Fitting an antibody to the loops of a DUF192 protein

How does an antibody grip a surface that is both greasy and charged? That was the problem posed by a DUF192 domain-containing protein from a Candidatus Pacearchaeota archaeon. Its loops presented aromatic rings, which favor burial, alongside lysines and arginines, which need water or a polar partner. Every structure and binding outcome here came from computation, with nothing measured.

The target sequence was: MVIFKFRHKSAEFSLNVFECKTILQKASGLMFRRKSGSLLFHFKKYTREPIHSFFCVPFLAIWFCDEKIVDFRYVKPWQLSVRSRKKFNKLLEIPNTDEKFAFFLDKFRKI

The starting antibody Fv was: VH: EVQLLESGGGLVQPGGSLRLSCAASGFTFSKYPMAWVRQAPGKGLEWVSLLSNDGDIPYYADSVKGRFTISRDNSKNTLFLQMNRLRVEDTAVYFCVRLNTELEGTLDLWGRGTLVTVSS VL: DIQMTQSPSTLSASVGDRVTMTCRASQTILNNLAWYQQKPGKAPKLLIYQASTLQSGIPSRFSGSGSGTEFTLTISSLQPDDVATYYCQQNYGSLTFGLGTKVEIK

In silico complex, binder last:
Amino acid sequence: MVIFKFRHKSAEFSLNVFECKTILQKASGLMFRRKSGSLLFHFKKYTREPIHSFFCVPFLAIWFCDEKIVDFRYVKPWQLSVRSRKKFNKLLEIPNTDEKFAFFLDKFRKI
Amino acid sequence: EVQLLESGGGLVQPGGSLRLSCAASGFTFSKYPMAWVRQAPGKGLEWVSLLSNDGDIPYYADSVKGRFTISRDNSKNTLFLQMNRLRVEDTAVYFCVRLNTELEGTLDLWGRGTLVTVSS
Amino acid sequence: DIQMTQSPSTLSASVGDRVTMTCRASQTILNNLAWYQQKPGKAPKLLIYQASTLQSGIPSRFSGSGSGTEFTLTISSLQPDDVATYYCQQNYGSLTFGLGTKVEIK
């Protein structure tokens, strides 16, 4: 696990994440994980590929294009297609099992 | 009307194979993830497998991983379950079920079920 | 994994009685609980989802309540048509059914 730092609305944030190099094939990395910390996915190319949330706990998805947040969404379980409005090359998934979840959910209020 | 109809159940010896089919009608089949849920005689319900609406992503309960294969043909509105290396513990009524993501991932449409009996 | 415990296993009541049954999760599932009715020889039918939301076409005598780990299904006035086994099911990170509560008429 590493500390991931990012900015939103002139504020800086940090979060312990597990970095993942494997590209998601339409599936969230949180599947069947009831006690998971936050996951950070890196993509080699800019993409708008969706994910689904089958078998997931609720999570906050934050999409990045390089260092900039391009979209974020509270993701309910059992959603077919969860998609960023813009192309991204990083995806941060903050599950409700991460102790920082409530803090980040309050800072990113959009559904 | 809106319905699911299973077929392909029967009597088979342990180690044998069966292929279940489920015909869907009255709704847009390709919009919905589909599942198999089973019920052993006199027992409760157990989910077995789930398949995404496009057929690309299967999920299995641990008890059936490596033995069962879920698939679908959206052009024929049909869901399948290939069951290999069957065990006595697989004896159950198998229900074809629709998962409705607009109803928070609940199982809102069930078929009549087809009986699979695994007995020597 | 999340264990779902239903009680009682069998419930016997008279027509017109208020009937209450419970479902308990081994850890919090928030409101991610559904209730199903299965009449003898029939397939299950969805009654309630999200703990308390009544499915379309289900009689208003059925209601659900609870959150977290404890949930209740209530039939306000038991009818003969309500003879069935009732299953709860969690869909929070996985899928698990309870063992059911069988409802009978005295």

I'll prefix heavy-chain residues with H: and light-chain residues with L:, numbering each chain sequentially. Target residues go unprefixed, so H52 is a target histidine. At the outset, both chains gathered around F55 and W78, while the heavy chain also covered F54 and L80 and formed salt bridges with K26 and K76. Each round was compared with the incumbent, the best design up to that point.

Round 1. The H:N53R and H:T101E edits seemed to hurt predicted binding badly, and the starting design stayed. The asparagine, in CDR-H2, had rested on L80, and the threonine, in CDR-H3, on W78 and L80. The variant could not be placed reliably on the target. Perhaps long, charged side chains suited this nonpolar patch poorly.

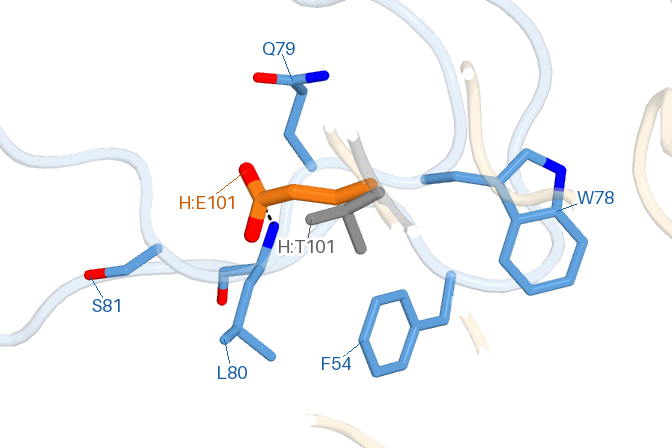
H:T101E is shown with F54, W78, Q79, L80 and S81, with the old side chain gray, the new one orange and target residues blue. Here and below, any dashes link polar atoms that lie close in one sampled model; the discussion ignores those that don't recur across predictions.

Round 2. Predicted binding by the H:Y59F variant surpassed that of the incumbent, which it replaced. This CDR-H2 ring still lay against M31, H52, F54 and F55, but its hydrogen bond to H52 went with the hydroxyl. Why would losing a bond help? A hydroxyl must shed water to enter a greasy site, and this bond may not have repaid that cost.

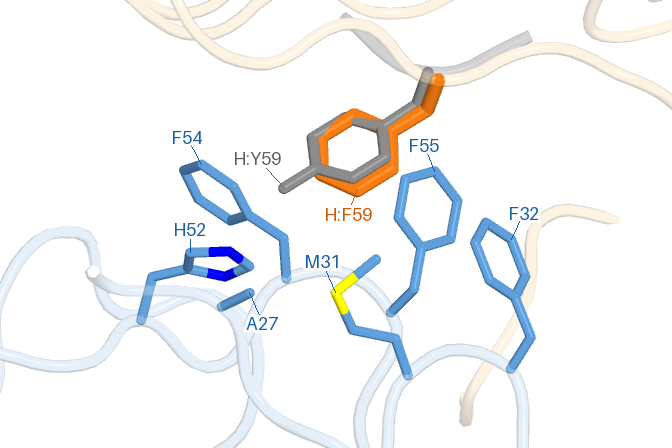
H:Y59F is shown among M31, H52, F54 and F55.

Round 3. Carrying H:N53D and H:F59Y, the antibody was predicted to bind worse than the incumbent, so neither edit was kept. The aspartate settled against L80, which the asparagine had only grazed, and the tyrosine regained its bond to H52. The setback agreed with the earlier preference for phenylalanine, though the new charge may have contributed.

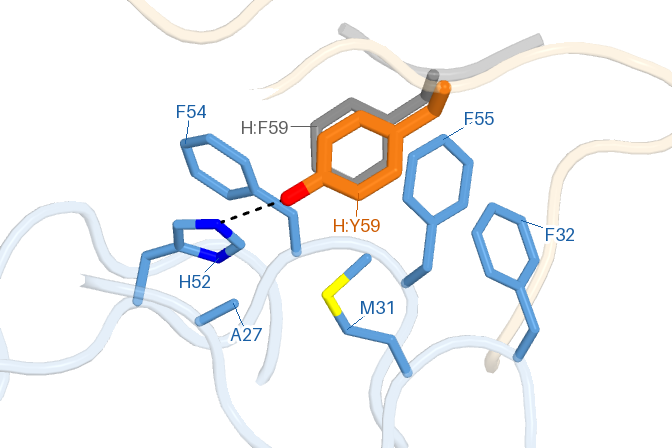
H:F59Y is shown among M31, H52, F54 and F55.

Round 4. The variant with H:L99F and L:G93E probably bound far less strongly, according to the prediction, and was dropped. The CDR-H3 leucine had leaned on W78, while the CDR-L3 glycine had skimmed F32, R34, F55, C56 and V57. No dependable complex emerged. Burying glutamate among those mostly nonpolar neighbors was one plausible cost.

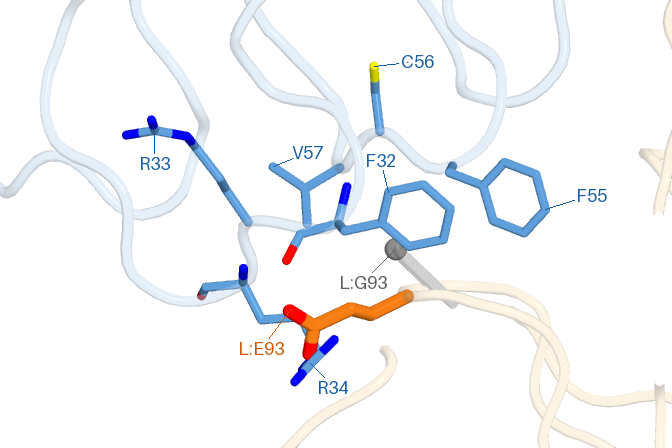
L:G93E, overlaid on the incumbent's pose, is shown with F32, R34, F55, C56 and V57.

Round 5. With H:N53Y and L:G93L in place, the antibody was expected to hold the target much more loosely, and the incumbent stood. Both original residues had made only glancing contact, the asparagine with L80 and the glycine around F32 and F55. The larger replacements may have crowded the interface, but the modelled complex was too uncertain to tell.

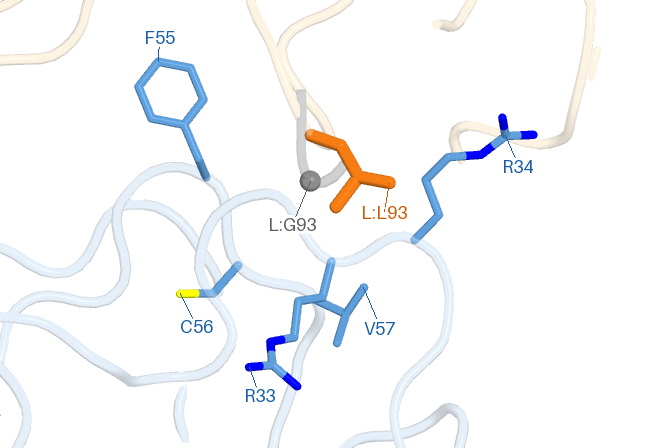
L:G93L is shown with R33, R34, F55, C56 and V57.

Round 6. The L:N32Y and L:L95K edits seemed to do little to predicted binding and were not carried forward. In CDR-L1, tyrosine reached P58 and P77, where asparagine had lacked a steady partner. In CDR-L3, lysine kept the leucine's contact with W78 but lost F55. A gain and a loss may have cancelled.

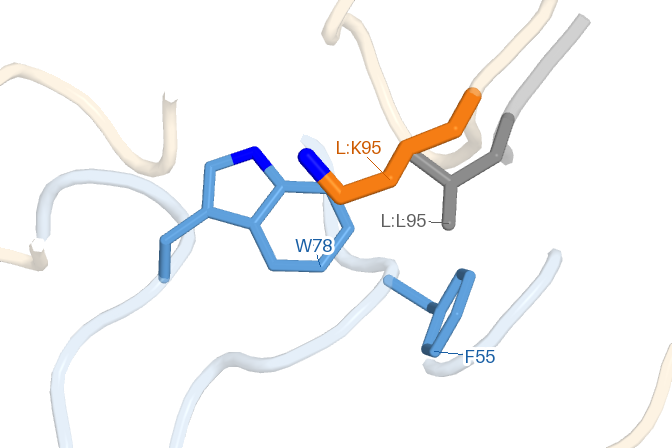
L:L95K is shown beside F55 and W78.

Round 7. Computed binding by the variant with H:N53M and H:L99F trailed that of the incumbent, which remained. Methionine met L80 more fully than asparagine had, and phenylalanine took over the leucine's contact with W78. However, H:P33 and H:T101 both lost their packing against L80, suggesting that the added bulk had unsettled its neighbors.

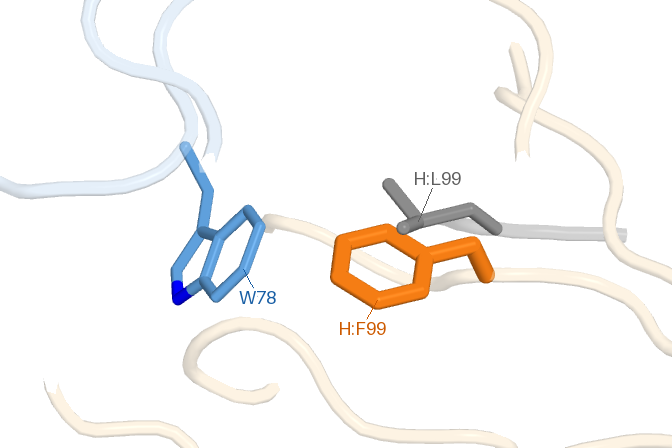
H:L99F is shown beside W78.

Round 8. Carrying H:P33A and H:S52L, the antibody was predicted to bind better and became the incumbent. In CDR-H1, alanine kept the proline's contact with F54 but gave up L80. In CDR-H2, where serine had merely brushed F54, leucine reached H52, F54 and L80. H:L50 and H:L99 also closed onto F54. Better burial of that ring was a likely explanation, although neither edit was tested alone.

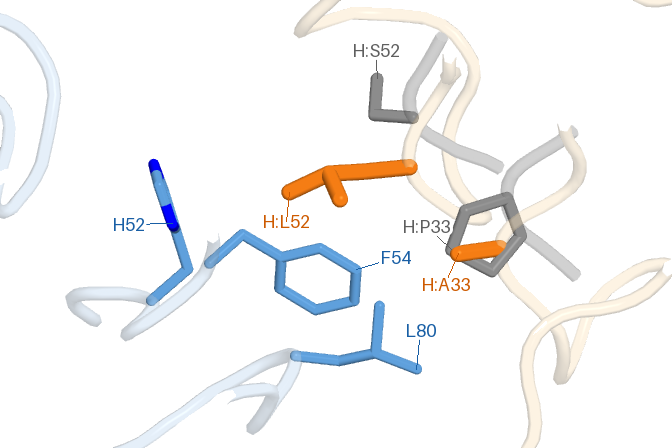
H:P33A and H:S52L are shown with H52, F54 and L80.

Round 9. The variant with H:A33L and H:N53D was computed to bind far less strongly and was discarded. Alanine had sat against F54 and asparagine against L80, but their replacements had no trustworthy placement. Leucine may have overfilled the space beside F54, and aspartate again brought charge to a position near L80.

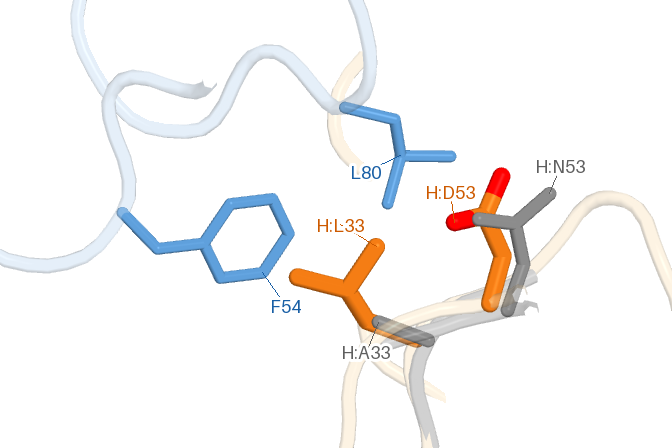
H:A33L and H:N53D, overlaid on the incumbent's pose, are shown with F54 and L80.

Round 10. Once H:T101S and L:G93V were introduced, modelled binding tightened, and both were kept. Serine formed a hydrogen bond to the backbone of W78 and, through its own backbone, another to Q79, where threonine had made only light contact. Valine nestled against F32, R33, R34, F55, C56 and V57, a surface glycine had hardly engaged. Being uncharged and compact, it may have fitted where glutamate and leucine had not. Together, these gains apparently outweighed the loss of L:Y92's hydrogen bonds to R34 and N96.

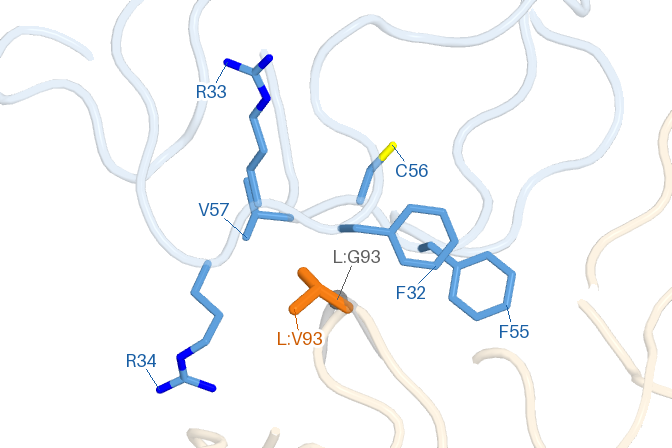
L:G93V is shown among F32, R33, R34, F55, C56 and V57.

Round 11. The L:S94T and L:L95M edits seemed to help predicted binding, giving a new incumbent. Serine had lightly touched F55 and W78, whereas threonine hydrogen-bonded to R34. Methionine preserved the leucine's packing on both rings, as lysine had not. R34 also gained a salt bridge with L:D1 and a backbone hydrogen bond with L:Y92, while losing its bond to L:Q27. This rearranged polar network may have explained the pair's benefit.

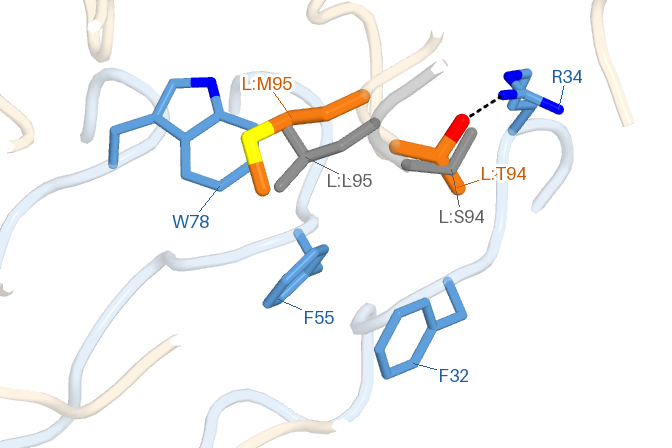
L:S94T and L:L95M are shown with F32, R34, F55 and W78.

Round 12. Predicted binding by the variant with H:L50T and H:E102P fell far behind that of the incumbent, and both edits were dropped. Threonine still touched F54, as leucine had, and neither residue at H:102 had a steady target contact. L:M95 lost F55, but H:F59 gained H52 and F54, so contacts did not explain so large a fall. Proline may have constrained CDR-H3 unfavorably.

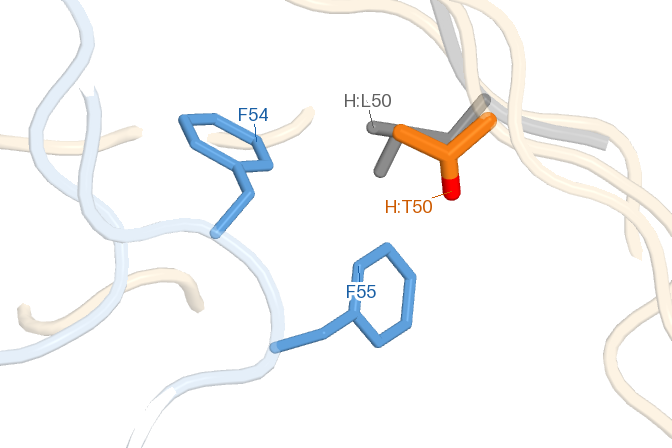
H:L50T is shown beside F54 and F55.

Round 13. Carrying H:S101Y and H:E102Y, the antibody was expected to bind far worse, so the incumbent held. H:Y101 lay against Q79 and L80 but lacked the serine's hydrogen bonds to W78 and Q79. H:Y102, like the glutamate, found no steady partner. The new packing was apparently a poor substitute for those bonds.

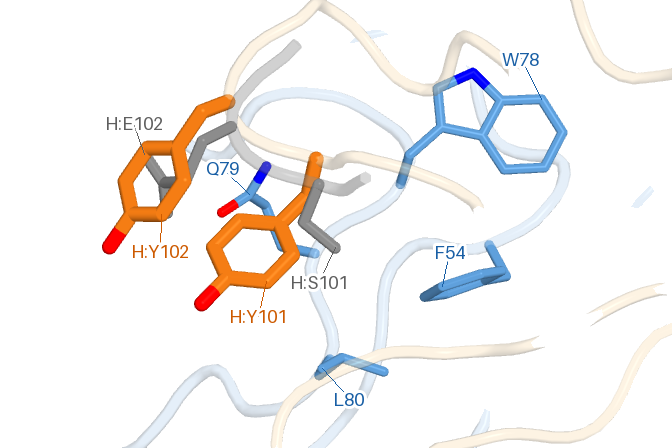
H:S101Y and H:E102Y are shown with F54, W78, Q79 and L80.

Round 14. The variant with H:L52Y and H:F59Y probably bound much less strongly, as modelled, and was set aside. H:Y52 kept the leucine's partners, reached K26 and hydrogen-bonded to the backbone of L80, while H:Y59 bonded to H52. Across the interface, however, L:Y92 and L:T94 let go of R34. Accommodating the tyrosines may have cost the light chain part of its grip.

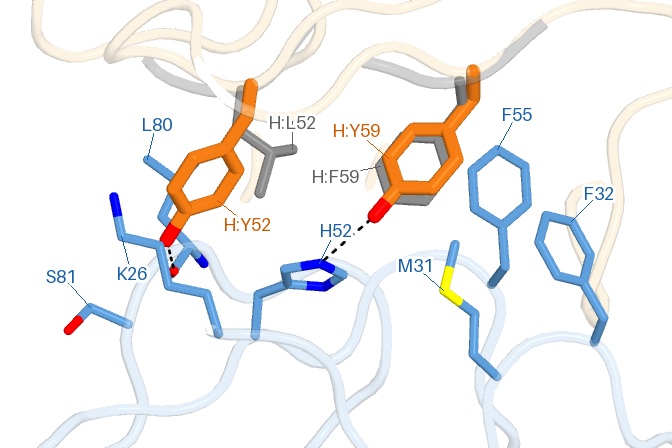
H:L52Y and H:F59Y are shown with K26, M31, F32, H52, F55 and L80.

Round 15. With H:S101G and H:G105E installed, predicted binding became far looser, and neither edit was retained. Serine had bonded to W78 and Q79, and H:G105 had just grazed W78. The variant yielded no reliable arrangement, so I could only suspect that the pair had removed an anchor and pushed a charge toward the tryptophan.

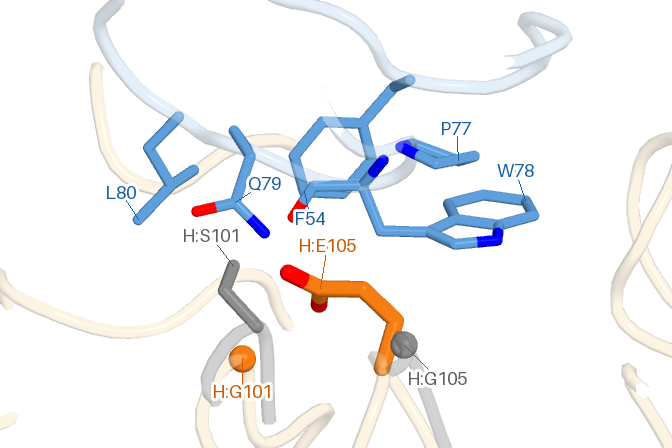
H:S101G and H:G105E, overlaid on the incumbent's pose, are shown with F54, P77, W78, Q79 and L80.

The best design overall came from round 11 and was predicted to bind far better than the start. It carried H:P33A, H:S52L, H:Y59F, H:T101S, L:G93V, L:S94T and L:L95M.

Its sequence was: VH: EVQLLESGGGLVQPGGSLRLSCAASGFTFSKYAMAWVRQAPGKGLEWVSLLLNDGDIPFYADSVKGRFTISRDNSKNTLFLQMNRLRVEDTAVYFCVRLNSELEGTLDLWGRGTLVTVSS VL: DIQMTQSPSTLSASVGDRVTMTCRASQTILNNLAWYQQKPGKAPKLLIYQASTLQSGIPSRFSGSGSGTEFTLTISSLQPDDVATYYCQQNYVTMTFGLGTKVEIK

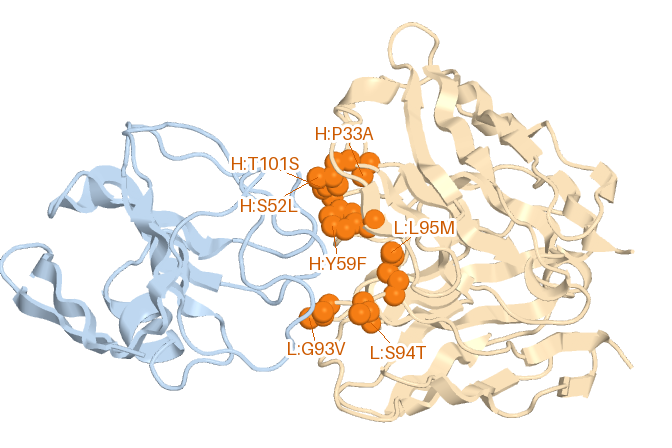
The final complex is shown with the target pale blue, the antibody pale orange and side chains that differ from the start as orange spheres.

So what did this target want? The predictions favored a fitted nonpolar cover over F54, F55, W78 and L80: a small residue at H:33, leucines at H:50, H:52 and H:99, tryptophan at H:47, phenylalanine at H:59, valine at L:93 and methionine at L:95. Around it they favored polar anchors, with H:S101 bonding to W78 and Q79, L:N91 to W78, H:E104 to K76, and L:D1, L:Y92 and L:T94 to R34.

They disfavored tyrosine at H:59, the only preference tested in isolation. Paired edits also argued against replacing H:N53 or H:E102, putting charge or bulk at H:101 or H:105, adding rings at H:52 or H:99, or going larger than valine at L:93. Above all, the predictions favored side chains that fitted against the target's rings without disturbing the anchors nearby.